# A minibinder for the OmpA-like domain of ArfA

The surface covered by this 94-residue minibinder combined a helix, neighboring strands and adjoining loops. It belonged to the OmpA-like domain of ArfA, a peptidoglycan-binding protein from Mycobacterium tuberculosis. All structures and outcomes described here were computed, not measured in experiments.

Target sequence: QSAINAVTGGPIAFGNDGASLIPADYEILNRVADKLKACPDARVTINGYTDNTGSEGINIPLSAQRAKIVADYLVARGVAGDHIATVGLGSVNPIASNATPEGRAKNRRVEIVVN

Starting binder: SLSREEKAERLKEILRGYIRDVGEEGLPVDEATARRAEEVVDKIVKIAGLGPRAFLLSVFASAGVPVDSPEKQRLFRKERHPKHFEAIEEVYRQ

Predicted starting complex, target first:
Amino acid sequence: QSAINAVTGGPIAFGNDGASLIPADYEILNRVADKLKACPDARVTINGYTDNTGSEGINIPLSAQRAKIVADYLVARGVAGDHIATVGLGSVNPIASNATPEGRAKNRRVEIVVN
Amino acid sequence: SLSREEKAERLKEILRGYIRDVGEEGLPVDEATARRAEEVVDKIVKIAGLGPRAFLLSVFASAGVPVDSPEKQRLFRKERHPKHFEAIEEVYRQ
């Protein structure tokens, strides 16, 4: 719902070929977890993405793993696991140019969407 | 044209047939995993720009099926499963 969307503020960032959260992500995810626990009917989908380097066969499993890492963190913070769906989408829906390292870094992300 | 819900149901029908076929080709999917894969379709159906290979890989990977080995990746190619790929393409054109 709208309050959860406002808390996410933007995508959860990942490194180039990693599935590890970076320090800035934890503050965002802690706030998301708190909002989800306060809204017990909330259901979310976590969409994982990559930049456009690599093939679909590499990118889609990586993006699914990124989504799972975020979901596992939220569950560890007390969010009900059956309220979270995860989807790996690979390199579709870029939010910045894949032609620059800065744009690729922005595309390496997870997005949390209220259902 | 088809509604989002109609597209999802058509994609699930195609997915069930695809799961049967790749199961016979070395990628078996148990019934619980197949149900998770169908639930993923409901989340994916609204994504523009997702071709048939990306759709199938996303559904399998998101349902927890390991698909990253080269031999498994071959199952996700149009030349291996042309009728399934063409059917998925047709749904997205609707």
């Amino acid at each position: 719902q709208s309050a959860i969307n406002a808390v996410t503020g933007g995508p959860i960032a990942f490194g180039n070929d990693g599935a590890s959260l970076i320090p800035a992500d934890y503050e965002i995810l802690n706030r998301v977890a708190d909002k989800l626990k306060a809204c017990p009917d909330a259901r979310v989908t976590i969409n994982g993405y990559t930049d456009n380097t690599g093939s679909e066969g590499i990118n889609i499993p990586l993006s699914a793993q990124r989504a799972k890492i975020v979901a596992d963190y939220l569950v560890a913070r007390g969010v009900a696991g059956d309220h979270i769906a995860t989807v790996g989408l690979g390199s579709v829906n870029p939010i910045a140019s894949n032609a620059t390292p800065e744009g690729r870094a922005k595309n390496r992300r997870v997005e949390i969407v209220v259902n | 044209s088809l509604s989002r819900e109609e597209k999802a149901e058509r994609l699930k029908e195609i997915l069930r047939g695809y799961i049967r076929d790749v199961g016979e080709e070395g990628l078996p999917v148990d019934e619980a995993t197949a149900r998770r894969a169908e639930e993923v379709v409901d989340k994916i159906v609204k994504i523009a720009g997702l071709g048939p290979r990306a759709f199938l890989l996303s559904v399998f990977a998101s349902a927890g099926v390991p698909v990253d080995s080269p031999e498994k990746q071959r199952l996700f190619r149009k030349e291996r499963h042309p009728k399934h790929f063409e059917a998925i393409e047709e749904v997205y054109r609707q």

The target's helix presented Glu56, Gly57 and Ile60, its strands Thr45, Val87 and Gly88, and a loop Leu89 and Val92. Binder helix 2 lay against the strands, helix 3 spanned the target's helix and strand, and helix 4 reached Gly57. Each design was made by replacing binder residues in the parent, the best design up to that point, and was compared with it.

## Helix 3 and the target's helix and strand

The first design combined A54G and A61S in helix 3. Binder Ala54 had grazed target Glu56 and Ile60, while Ala61 had lightly touched target Ile60, Pro61 and Ala64. The pair was predicted to stabilize the complex, and this design became the parent. Both new residues kept the same marginal contacts, which left the gain unexplained, and neither replacement could be credited alone.

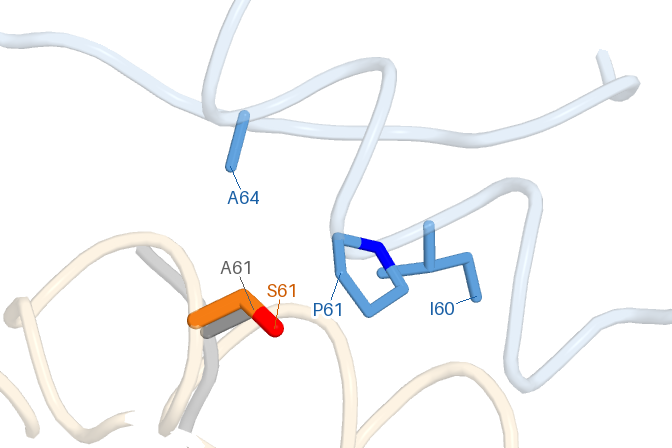
A61S beside target Ile60, Pro61 and Ala64, with the old side chain gray, the new one orange and target residues blue. In every panel, a dashed line is a polar contact in that particular model; the description keeps to bonds found in a majority of the models.

G54N placed an amide where the binder's glycine had only brushed target Glu56 and Ile60. Predicted affinity was far lower. Asn54 pressed against both residues and binder Ser62 gained contact with target Val87, but binder Leu50 lost target Val92 and binder Leu57 lost Glu56. Accommodating the side chain may have disturbed neighboring packing.

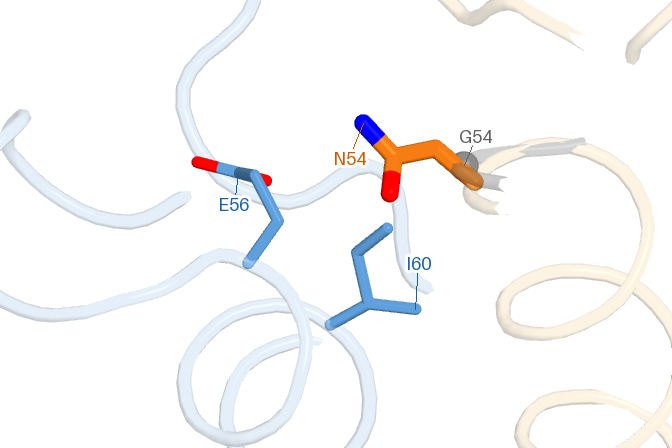
G54N with target Glu56 and Ile60.

G54Y put an aromatic ring at the same lightly contacting position. It was expected to reduce affinity, though less severely than asparagine, and glycine stayed. Tyr54 lay against target Glu56, Ile60, Leu89 and Val92 and hydrogen-bonded to the backbone of Leu89, Ser91 and Val92. However, the same Leu50 and Leu57 contacts disappeared, and binder Ile44 lost target Leu89. The new interactions perhaps repaid only part of the cost of displacing existing ones.

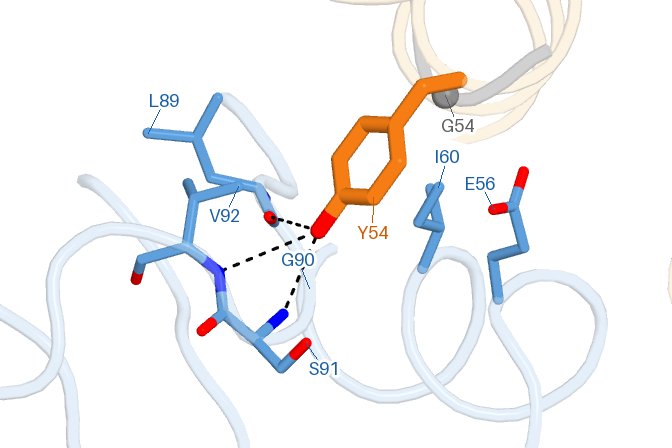
G54Y among target Glu56, Ile60 and Leu89 through Val92.

Farther along helix 3, S62W replaced a serine that had hydrogen-bonded to the backbone of target Gly88. This was predicted to destabilize the complex greatly, and serine was retained. The binder could no longer be placed reliably, so its new contacts were uncertain. A small hydroxyl can approach a backbone closely, whereas the bulky indole probably did not fit.

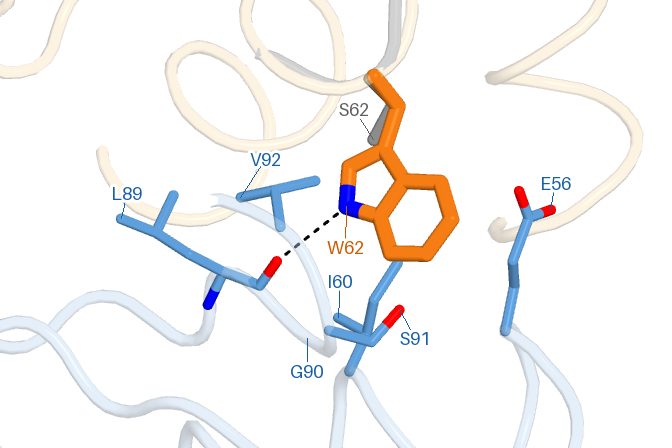
S62W, with the old binder superimposed on the new pose, near target Glu56, Ile60 and Leu89 through Val92.

## Contacts with target Glu56 and Gly57

In binder helix 4, Q73T shortened a glutamine that had rested against target Gly57 and hydrogen-bonded to its backbone. Predicted affinity was essentially unchanged, and the parent was kept. Thr73 only skimmed Gly57, while binder Ile44 and Leu50 lost their contacts with the target's loop. The hydrogen bond therefore seemed dispensable.

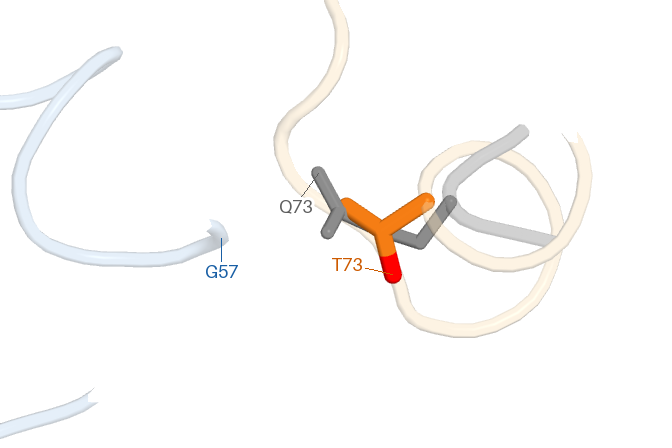
Q73T next to target Gly57.

R53Y exchanged the helix 3 arginine, which had formed a salt bridge with target Glu56, for tyrosine. The replacement was expected to reduce affinity sharply and was discarded. No dependable binding arrangement emerged. Neutral tyrosine could not supply the positive charge, suggesting that the salt bridge had helped to position the binder.

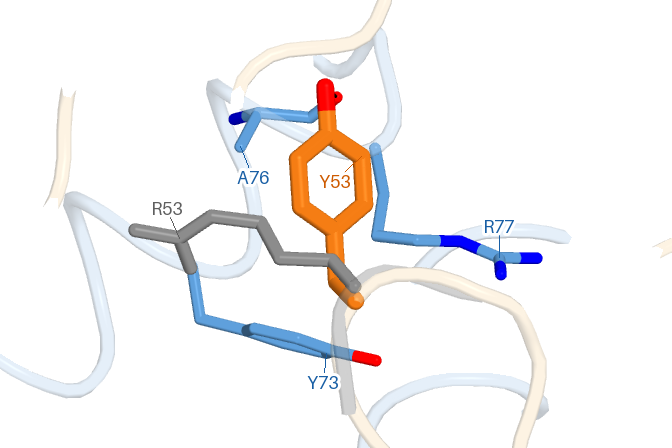
R53Y, with the old binder overlaid on the new pose, beside target Tyr73, Ala76 and Arg77.

## Helix 2 and the target's strands

A37M lengthened a helix 2 residue that had made no persistent contact with the target. Predicted affinity was higher, and the design became the parent, now carrying A37M, A54G and A61S. Met37 made no lasting target contact either, so the interface offered no explanation. Improved packing within the binder was one possibility.

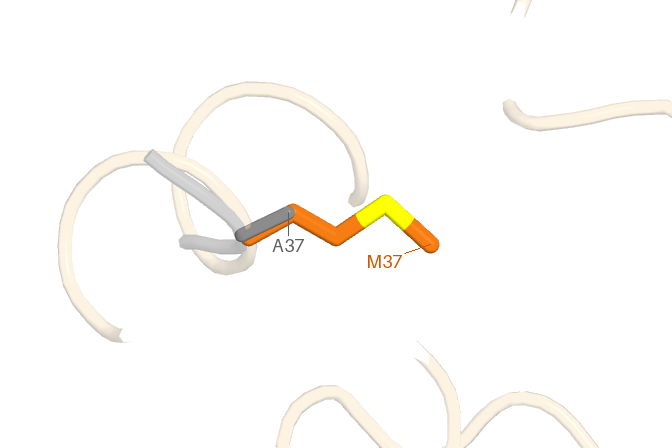
A37M, with no target residue near enough to be drawn.

K43L removed the charge from a helix 2 side chain that had leaned on target Val87. The modelled stability of the complex stayed about the same, and lysine remained. Leu43 contacted target Thr45 and Val87, while binder Gln73 lost its hydrogen bond to target Gly57. Lysine's hydrocarbon stem and leucine apparently served similarly against the valine.

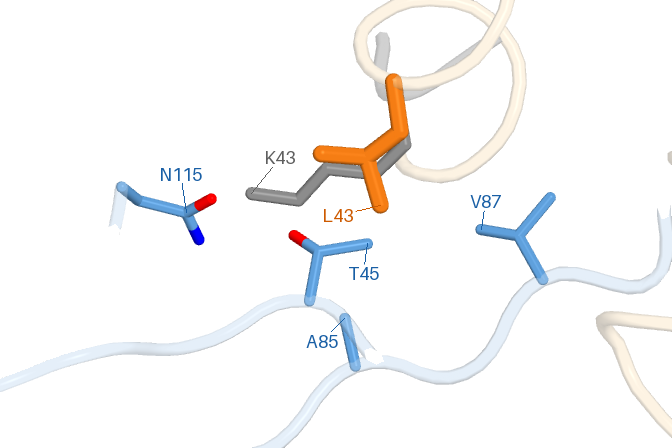
K43L with target Thr45, Ala85, Val87 and Asn115.

The next design paired I44V with R53T. Binder Ile44 had covered target Val87 and Leu89, and binder Arg53 had paired with target Glu56. Together the replacements were predicted to destabilize the complex strongly, and neither was kept. Both shorter side chains scarcely reached their partners. Lost hydrophobic packing, the lost salt bridge or both could have been responsible.

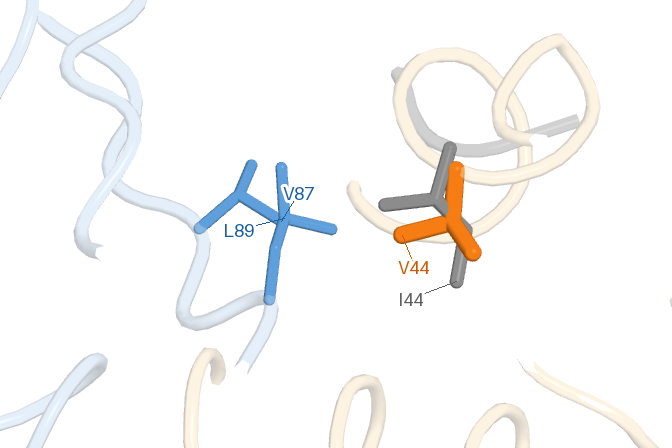
I44V facing target Val87 and Leu89.

## The binder's loops and neighboring helices

L50K and Q73N were introduced together. Leu50, in a binder loop, had nestled against target Leu89 and Val92, and binder Gln73 had touched and hydrogen-bonded to target Gly57. Predicted affinity was lower, so the parent stood. Lys50 traded hydrophobic packing for a hydrogen bond to the Leu89 backbone, and Asn73 hardly reached Gly57. The earlier tolerance of Q73T made L50K the likelier cause, although this design did not separate them.

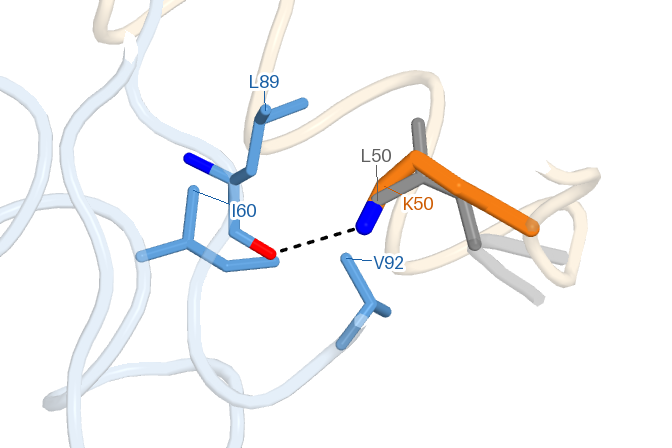
L50K near target Ile60, Leu89 and Val92.

Q73L offered target Gly57 a nonpolar side chain in place of the hydrogen-bonding glutamine. It was expected to enhance affinity slightly and was carried into the new parent. Leu73 kept close contact with Gly57 without the hydrogen bond. Glycine leaves a helix surface exposed, and leucine may have covered it more fully than threonine, without the cost of stripping water from an amide.

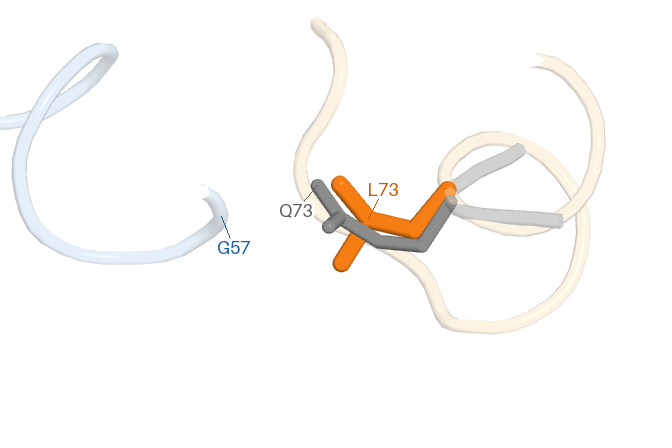
Q73L beside target Gly57.

L50Y and V67Q both altered binder loops. In this parent, Leu50 had rested on target Val92, and Val67 had grazed target Gly57 and Pro61. Predicted affinity was much lower, and both were dropped. The binder's placement was too uncertain for contacts to be assigned. The larger ring might have crowded the interface, but the polar glutamine could also have contributed.

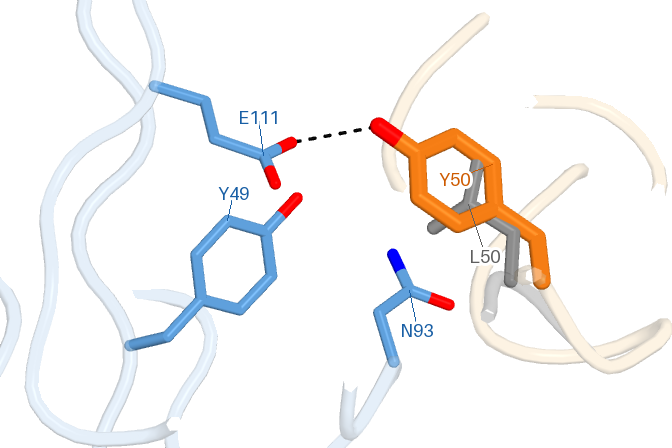
L50Y, with the old binder aligned to the new pose, near target Tyr49, Asn93 and Glu111.

In helix 3, G54A restored the original alanine alongside L57F. Gly54 had lightly touched target Glu56 and Ile60, while Leu57 had sat firmly against them. The combination was expected to reduce affinity greatly and was not adopted. Ala54 remained marginal, Phe57 added target Gly57, and binder Ser61 settled against target Ile60 and Pro61. Yet binder Leu50 lost target Val92 and binder Leu73 lost Gly57. Added bulk from either replacement may have shifted the binder off these outlying contacts.

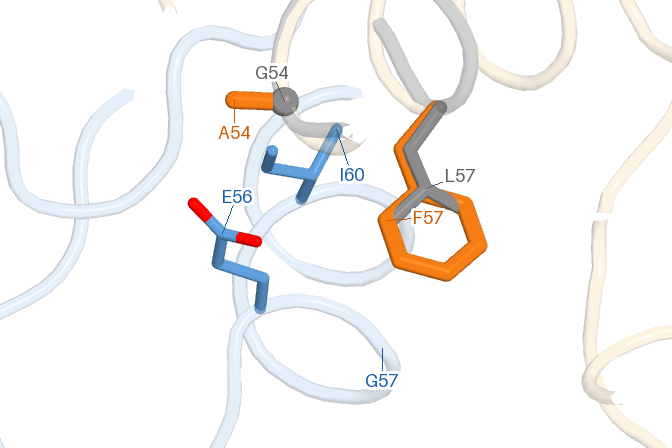
L57F and G54A with target Glu56, Gly57 and Ile60.

I44N and G49L changed the helix 2 isoleucine lying over target Val87 and Leu89 and a loop glycine just within reach of target Val92. They were predicted to destabilize the complex severely, leaving the parent in place. Asn44 kept Val87 and hydrogen-bonded to target Asn47, and Leu49 met Val92. Some packing was gained elsewhere, but binder Lys43 and Ser62 lost Val87, and binder Ile47 lost Leu89. Either an amide on a hydrophobic patch or the loss of glycine's backbone freedom could have caused the rearrangement.

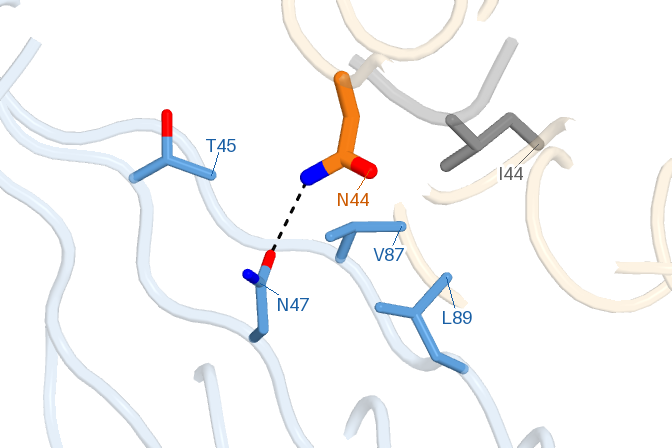
I44N among target Thr45, Asn47, Val87 and Leu89.

## The whole interface

The best design carried A37M, A54G, A61S and Q73L. Its predicted affinity was far higher than that of the starting binder, and its interface was modelled with confidence.

Final binder: SLSREEKAERLKEILRGYIRDVGEEGLPVDEATARRMEEVVDKIVKIAGLGPRGFLLSVFSSAGVPVDSPEKLRLFRKERHPKHFEAIEEVYRQ

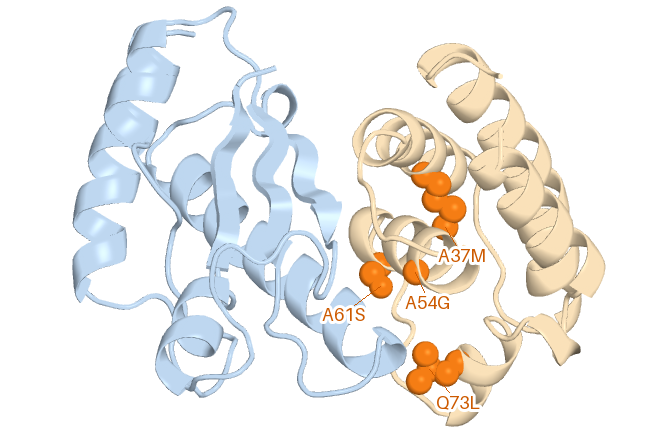
The final complex, with the target pale blue, the binder pale orange and side chains that differ from the start as orange spheres.

The predictions favored aliphatic cover for the target's exposed surface: binder Ile44 on Val87 and Leu89, Ile47 on Leu89, Leu50 on Val92, Leu57 on Glu56 and Ile60 and, by a slight margin, Leu73 on Gly57. The favored polar contacts were the salt bridge from binder Arg53 to target Glu56 and hydrogen bonds from binder Ser58 and Ser62 to the target's Gly88 backbone. Ile47 and Ser58 were never varied, so their importance was inferred from structure alone. Binder Lys43 contacted target Val87 and hydrogen-bonded to Thr45, although leucine had served about equally.

Elsewhere in the binder, the predictions favored Met37 and the combination of Gly54 with Ser61. They disfavored asparagine or tyrosine at 54, a bulky ring at 62 and loss of the arginine at 53. Shorter or polar residues at 44, lysine at 50 and aromatic rings at 50 or 57 also fared poorly, though only paired replacements tested them. Across this surface, preserving the existing packing generally gave higher predicted affinity than adding contacts at its expense.